User: The target is an acidic periplasmic protein from Campylobacterales.

Target sequence: MTKFLSICSLIAMLLSGCGSDFPGQPSDVARVQQNKYPNGNLKKEIPYNKDSRIHGLKRAFYDNGQLRAEENYKNGKKDGISREYSRNGQLLEEVHFKDNRGYGDFASYYENGNMRAKGKLLGYNEDGMPEFEGNYKEYYENGTLMCDYNFDNKGKFDGVQKRYDENGALEDEENYKNGLKNGVFREYKKGEIVREEEYKNGILVAKPKN

Starting minibinder, 68 residues: SAFQELLKGYGPLVAIVRAYDDADDNDDNDLELDEEARKAYDIMYEYFRLYMKNYDKLEKQDAEERAQ

Structure prediction before any mutation:
């Protein structure tokens, strides 16, 4: 009887510095709105600050009660990690946001739990295409590498670019410097080089091999 | 579908994000939206792969159009 209360009192003392009336929320969340499905299960949980802007951890659920998405907001704008899950709890996507835009680390997964893609977002171009910085990798659903791209800090190809088939065989190897072809370009078929070119500053300087 | 119209206007990744953000709270077709979102992810990855495979050609084309 008293043993359980003593443990709870100790835990409460350790948590007394949180300053939040809503567990799992920042201390400056003023209220949390809940929307429900017709079956009574929670559908959305939306936190607000004192100015009635979405602020804190917004969550959405499937009608079966499983978490669907969680999104961090700061003063009405997505800021921090957002995650999306499948109906059976598998993480499908994790995106960092800054000021309502996808910016920073990105990872996505197949429903079987295998990595699908990862990279670092800079934003989106005028066509809505994502732009990345640094290394970007994408995988086939069977877990083998599909492509391995490298970008500069302006979202242009920079360094080695590689593409593979579903069996892990290299298909393309390309070299860029700040968006211009620079270095060896190779195409493979069945492990054999079927095209090879060399470029410097976007200009072909060596004839295709074979 | 309304999701396919978003793809035409915004590209796959932006369309996915907007579809989830703009979904009506009273929308009872969540399963259909999930299926459309999964298709859009697949389309986005396919579109991205094609774009990156044709990187040099597409970047030159964009530069010429912007200069007009």
């Amino acid at each position: 009887m008293t043993k359980f209360l003593s443990i709870c009192s100790l835990i409460a003392m350790l948590l007394s510095g949180c300053g939040s009336d809503f567990p799992g929320q920042p201390s400056d969340v003023a209220r949390v709105q809940q929307n429900k499905y017709p079956n009574g299960n929670l559908k959305k949980e939306i936190p607000y600050n004192k100015d009635s802007r979405i602020h804190g951890l917004k969550r959405a659920f499937y009608d079966n009660g499983q978490l669907r998405a969680e999104e961090n907001y700061k003063n009405g704008k997505k800021d921090g990690i957002s995650r999306e899950y499948s109906r059976n709890g598998q993480l499908l996507e994790e995106v960092h946001f800054k000021d309502n835009r996808g910016y920073g680390d990105f990872a996505s997964y197949y429903e079987n739990g295998n990595m699908r893609a990862k990279g670092k977002l800079l934003g989106y171009n005028e066509d809505g295409m994502p732009e990345f910085e640094g290394n970007y990798k994408e995988y086939y659903e069977n877990g083998t590498l599909m492509c391995d791209y490298n970008f500069d800090n302006k979202g242009k190809f920079d360094g080695v670019q590689k593409r593979y088939d579903e069996n892990g065989a290299l298909e393309d190897e390309e070299n860029y410097k700040n968006g211009l072809k620079n270095g060896v370009f190779r195409e493979y078929k069945k492990g054999e080089i079927v095209r090879e070119e060399e470029y410097k500053n976007g200009i072909l300087v060596a004839k295709p091999k074979n | 579908s309304a999701f396919q119209e978003l793809l035409k206007g915004y590209g796959p990744l932006v369309a996915i994000v907007r579809a989830y953000d703009d979904a009506d709270d009273n929308d009872d077709n969540d399963l259909e939206l999930d299926e459309e979102a999964r298709k859009a992810y697949d389309i986005m990855y396919e579109y991205f792969r094609l774009y990156m495979k044709n990187y040099d050609k597409l970047e030159k084309q964009d530069a010429e159009e912007r200069a007009q």

Expert: All structures and binding effects discussed here are computed predictions, with no experimental measurement behind them.

User: The first candidate carries the binder mutation Y41K. How does it fare?

Expert: Tyr41, on the binder's second helix, hydrogen-bonds to the target's Glu84 and Glu93 and rests against Glu93. With lysine there, the candidate is predicted to bind better and becomes the current lead. Lys41 forms salt bridges with the same glutamates, so a positive charge probably suits this acidic patch more than a neutral hydroxyl does. The binder also shifts, giving up some contacts but moving its Asp21 away from the like charge of target Glu71, which may contribute.

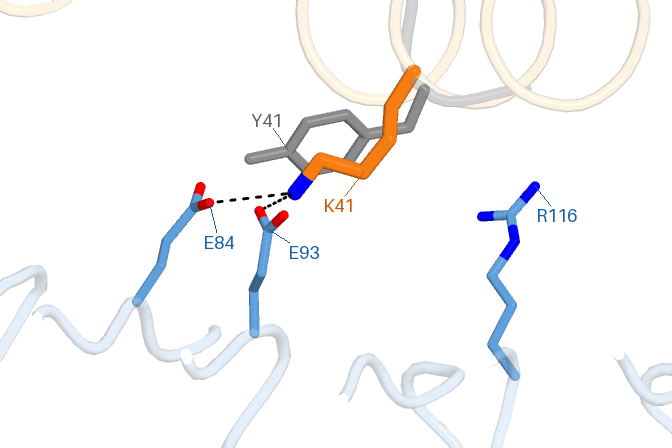
Y41K beside target Glu84, Glu93 and Arg116, with the old side chain gray, the new one orange and target residues blue. Throughout, dashed lines are the polar contacts of just the one model drawn; the text counts only contacts that most of the models share.

User: What does L31F do on top of that?

Expert: Leu31, in the second helix, only grazes the target's Arg87. Predicted binding is about the same with phenylalanine, so the current lead keeps leucine. The binder settles into a different position, but the ring finds no lasting partner on the target, which may be why the extra bulk brings nothing.

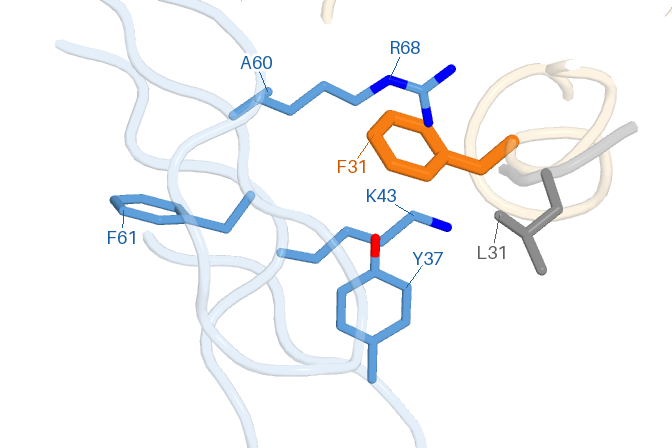
L31F, with the old binder overlaid on the new pose, near target Tyr37, Lys43, Phe61 and Arg68.

User: And F48V?

Expert: Phe48, further along that helix, lies among the target's Met129, Pro130, Phe132, Tyr136 and Tyr149. The mutation leaves predicted binding essentially unchanged and is not kept. Valine reaches only Met129 and Pro130. Meanwhile, binder Met44 comes against target Pro130 and binder Met52 against target Phe132, although contacts with target Arg163 are lost. In this particular candidate, the methionines may make up for the missing ring.

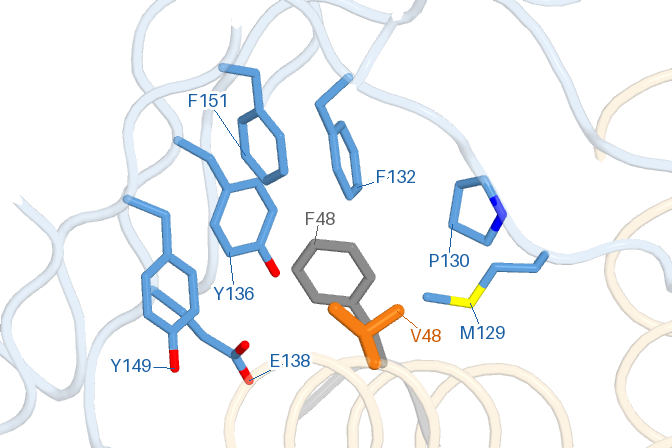
F48V among target residues including Met129, Pro130, Phe132, Tyr136 and Tyr149.

User: What happens with D34N?

Expert: Asp34, in the second helix, forms a salt bridge with the target's Arg68. The asparagine candidate is a better predicted binder, and D34N joins Y41K in the current lead. Asn34 trades the salt bridge for a hydrogen bond to target Glu84. A likely explanation is that a negative charge sits poorly near that glutamate, even with an arginine close by. The binder's loop also engages more: its Asp25 reaches target Ile46 and Lys58, and its Asn26 hydrogen-bonds to target Asn35.

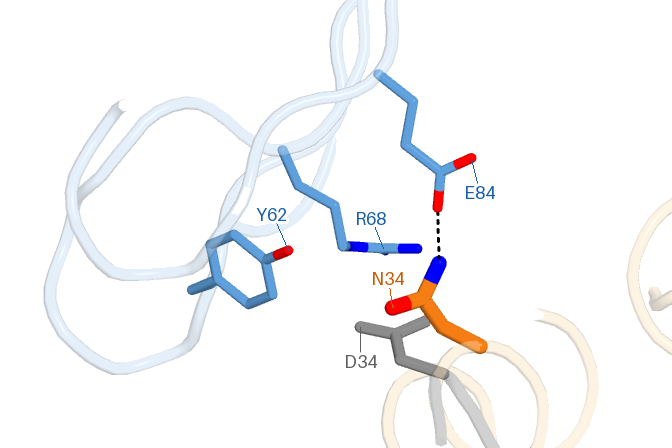
D34N, with the old binder overlaid on the new pose, beside target Tyr62, Arg68 and Glu84.

User: How about Y51M?

Expert: Tyr51, in the second helix, leans on the target's Met129. Methionine makes no real difference to predicted binding, and tyrosine stays. Met51 touches the same residue, suggesting that this nonpolar contact does not need an aromatic ring. Salt bridges from binder Asp30 to target Lys44 and from binder Arg66 to target Glu126 drop out at no evident cost.

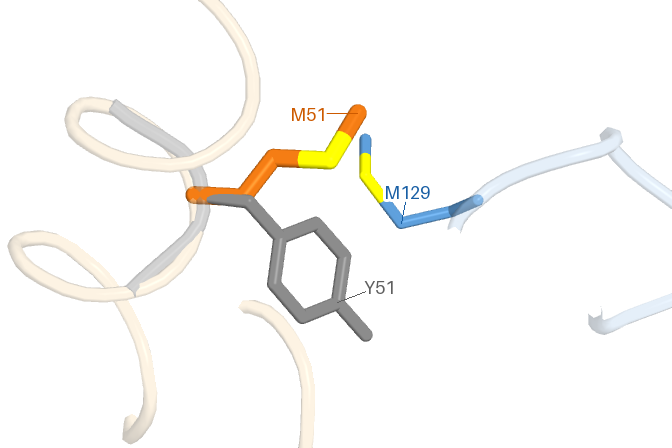
Y51M next to the target's Met129.

User: What about Y10G, in the first helix?

Expert: Tyr10 hydrogen-bonds to the backbone of the target's Gly128 and lies against Gly128 and Met129. This candidate is predicted to bind far worse than the current lead and is set aside. Gly10 makes no stable contact, the binder shifts, and its Asp25 loses contacts with target Lys44, Ile46 and Lys58. Removing the side chain probably takes away an anchor, and glycine's flexibility may also loosen the helix.

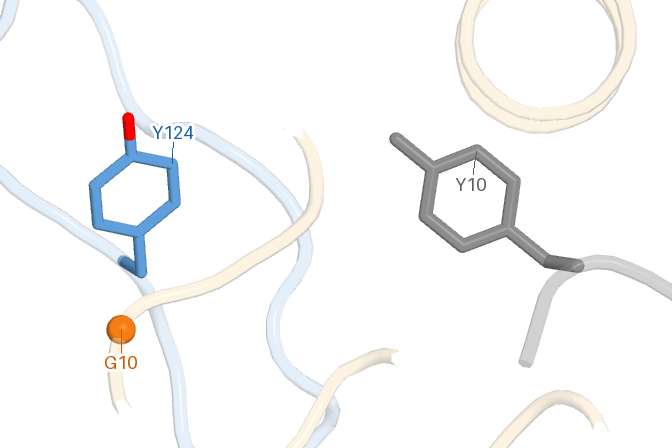
Y10G, with the old binder overlaid on the new pose and target Tyr124 drawn.

User: And Y10I at the same position?

Expert: The comparison is again with tyrosine and its hold on target Gly128 and Met129. Isoleucine is predicted to weaken binding, though less severely than glycine, so Tyr10 remains. Ile10 still touches Met129 but loses Gly128, including the backbone hydrogen bond, while other contacts come and go. Nonpolar bulk seems to do part of the job, and the remainder may depend on tyrosine's reach and hydroxyl.

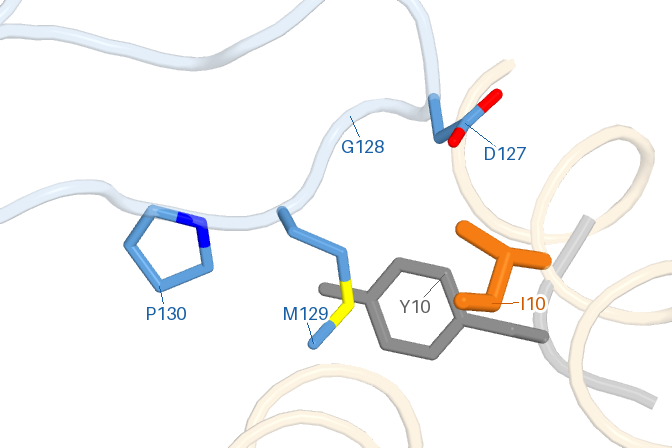
Y10I alongside target Asp127, Gly128, Met129 and Pro130.

User: How does Y45R compare?

Expert: Tyr45, midway along the second helix, hydrogen-bonds to the target's Ser108 and sits against Arg116, Ala117 and Glu138. The candidate is predicted to bind about as well as the current lead, which stays as it is. Arg45 still lies along Arg116 and Glu138, but loses the hydrogen bond and brings a positive charge close to Arg116. The neighboring glutamate may offset that repulsion.

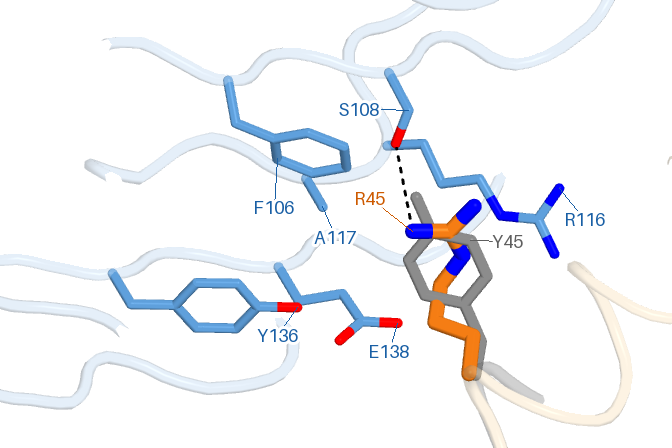
Y45R with target residues including Ser108, Arg116, Ala117 and Glu138.

User: What does D30G do?

Expert: Asp30, near the start of the second helix, touches the target's Lys43 and forms salt bridges with Lys44 and Arg68. Glycine gives a poorer predicted binder and is not carried forward. Position 30 no longer holds the target, and the adjoining binder loop loses contacts with target Asn35, Lys43 and Ile46. The acidic side chain probably ties this end of the binder to a basic patch and helps position the loop.

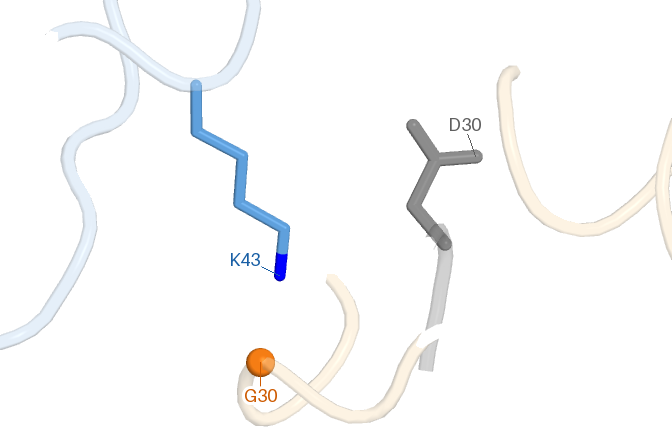
D30G, with the old binder overlaid on the new pose, near target Lys43.

User: Back at position 45, what about Y45H?

Expert: The current lead still has tyrosine, bonded to target Ser108 and resting on Arg116, Ala117 and Glu138. Predicted binding holds level with histidine, so the mutation is not adopted. His45 stays against Arg116 and Glu138 and hydrogen-bonds to Glu138 in place of Ser108. One polar ring appears able to stand in for another.

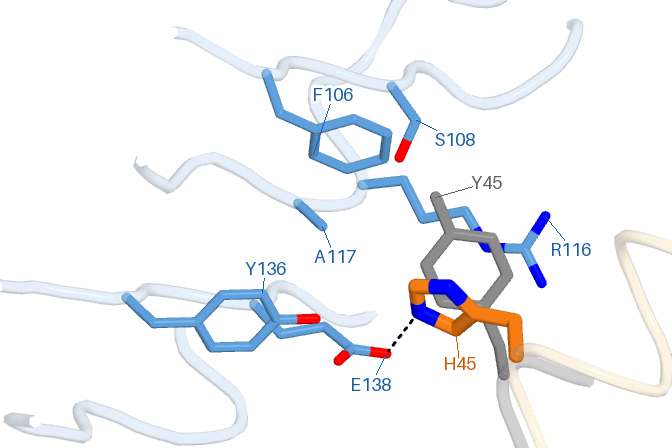
Y45H amid target Phe106, Ser108, Arg116, Ala117, Tyr136 and Glu138.

User: R66E reverses a charge. What is the result?

Expert: Arg66, near the binder's C-terminus, makes a salt bridge with the target's Glu126. The reversal has little effect on predicted binding, and arginine is retained. Glu66 has no persistent target contact, while binder Asp56 gains a salt bridge with target Lys181. Either that compensates, or the original pair at the edge of the interface contributes little.

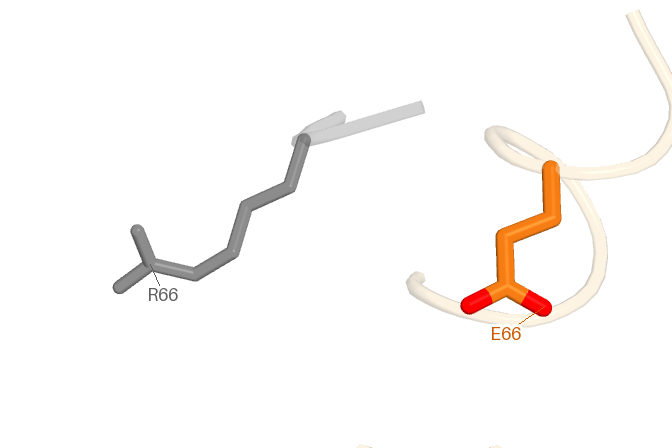
R66E, with the old binder overlaid on the new pose and no target residue close enough to draw.

User: What happens with Y55D?

Expert: Tyr55, in the second helix, hydrogen-bonds to the backbone of the target's Phe157 and nestles against Phe157, Tyr176 and Gly179. Aspartate is predicted to weaken binding greatly, so the current lead keeps tyrosine. Asp55 finds no steady partner, and the binder shifts enough that its Tyr10 loses target Gly128 and Met129. New contacts elsewhere do not make up for this. A short, charged side chain presumably cannot fill this aromatic site, which seems to help set the whole binder's position.

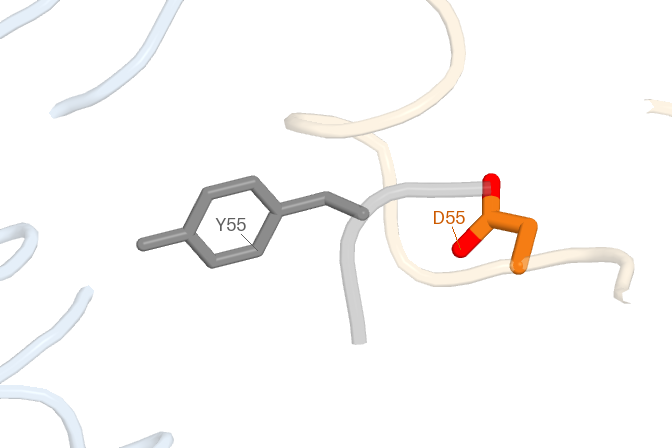
Y55D, with the old binder overlaid on the new pose and no target residue within drawing range.

User: How does F48V fare when made in the current lead?

Expert: Here Phe48 contacts the target's Met129, Pro130, Phe132 and Tyr136. This time the candidate is a far poorer predicted binder, and phenylalanine stays. Val48 touches only Pro130 and Phe132, the binder's methionines gain no contacts as they did before, and the distant binder Asp25 loses target Lys44 and Ile46. The two F48V candidates differ only by D34N, and the contacts do not explain why that matters so much. Tolerance of a smaller residue apparently depends on the rest of the binder, so a neutral result may not transfer between designs.

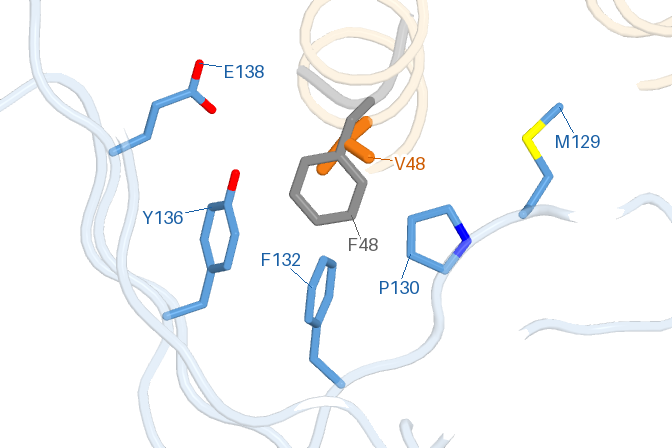
F48V with target Met129, Pro130, Phe132, Tyr136 and Glu138.

User: What about M52W?

Expert: Met52, in the second helix, lies against the target's Tyr149, Phe151 and Phe157, and its backbone hydrogen-bonds to target Arg163. Tryptophan yields a comparable predicted binder and is not kept. It preserves those contacts without reaching new partners, which may be why its size gives no advantage. Nearby, binder Asp56 gains a salt bridge with target Lys181, while binder Tyr55 loses its hydrogen bond to target Phe157.

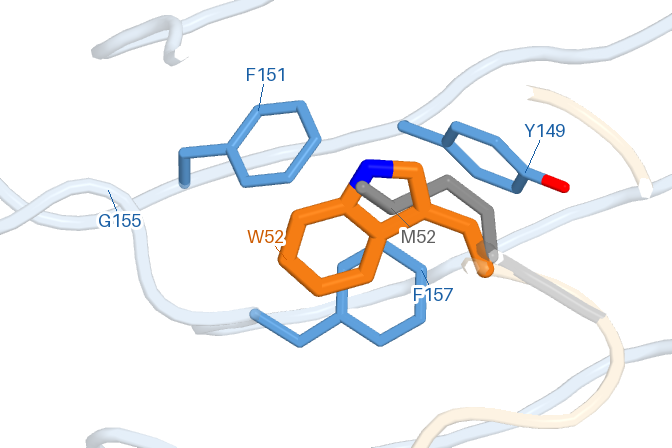
M52W beside target Tyr149, Phe151, Gly155 and Phe157.

User: And N34F?

Expert: Asn34, from the earlier mutation, hydrogen-bonds to the target's Glu84. Phenylalanine is predicted to strengthen binding, and this candidate becomes the current lead. The hydrogen bond goes, but the ring fits against target Tyr62, Arg68 and Glu84. Like asparagine, it avoids placing a negative charge by Glu84. It probably gains further by covering the tyrosine ring and the nonpolar stems of the charged side chains.

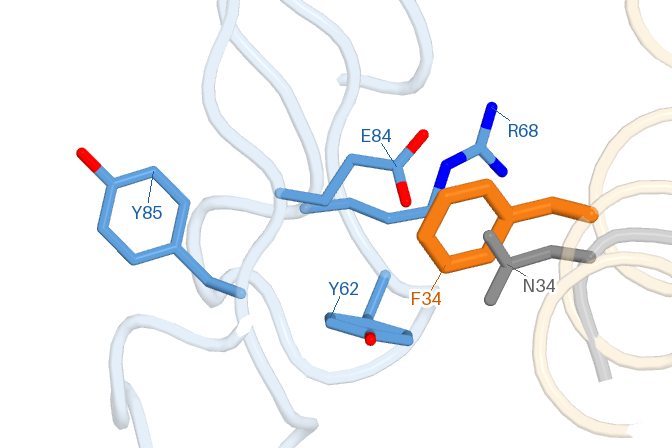
N34F among target Tyr62, Arg68, Glu84 and Tyr85.

User: What does D30E change?

Expert: Asp30 still touches target Lys43 and pairs with Lys44 and Arg68. With glutamate, the candidate is predicted to bind much as before, so aspartate stays. Glu30 keeps the salt bridges and rests against both lysines. Taken with the glycine result, this suggests that the negative charge matters more than the exact length of the side chain.

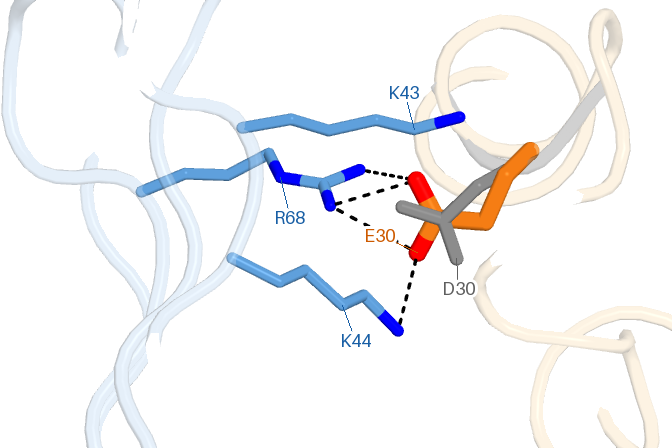
D30E near target Lys43, Lys44 and Arg68.

User: How does Y45F do?

Expert: In the current lead, Tyr45 hydrogen-bonds to target Ser108 and lies against Arg116 and Glu138. Removing the hydroxyl leaves predicted binding about where it is, and tyrosine is retained. Phe45 sits against target Phe106, Ser108, Arg116 and Ala117. Since arginine, histidine and phenylalanine all do without the Ser108 hydrogen bond, that bond appears dispensable.

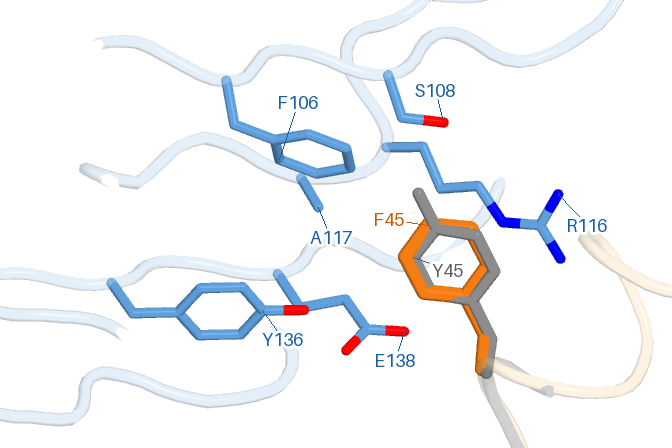
Y45F with target residues including Phe106, Ser108, Arg116 and Ala117.

User: Which design is best overall?

Expert: It is the candidate with Y41K and D34F, the latter reached by way of asparagine. It is predicted to bind far better than the start, and its interface is modelled with confidence.

Final sequence: SAFQELLKGYGPLVAIVRAYDDADDNDDNDLELFEEARKAKDIMYEYFRLYMKNYDKLEKQDAEERAQ

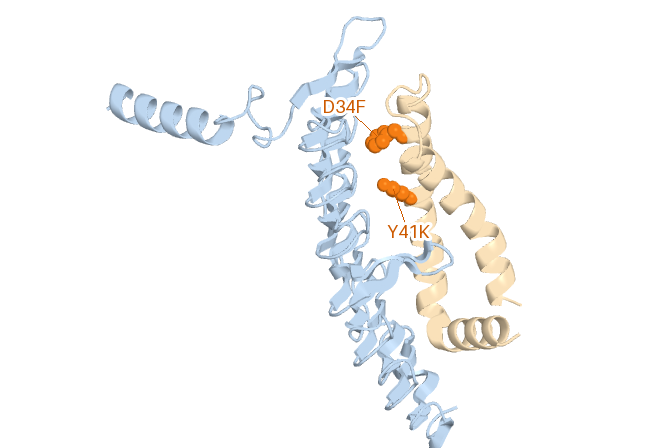
The whole final complex, with the target pale blue, the binder pale orange and the side chains that differ from the start as orange spheres.

User: What does this target want from a binder?

Expert: The predictions favor aromatic anchors combined with charges matched to each local patch. Binder Tyr10 and Tyr55 each join ring contact to a hydrogen bond with the target backbone, at Gly128 and Phe157 respectively. Binder Phe48 covers the nonpolar surface around target Pro130 and Phe132, and is safer than valine, whose effect depends on the background.

Although the target is called acidic, its patches differ. Binder position 41 favors a positive side chain facing target Glu84 and Glu93, whereas position 30 favors aspartate or glutamate facing target Lys44 and Arg68. Between them, position 34 does better uncharged, and best with phenylalanine among the residues tried.

Binder positions 45, 51 and 52 accept the other sizeable side chains tried, and the mutations at 31 and 66 make little predicted difference. The changes to avoid, by these predictions, are shrinking the aromatic anchors, stripping the acid from position 30, and placing aspartate at 34 or 55.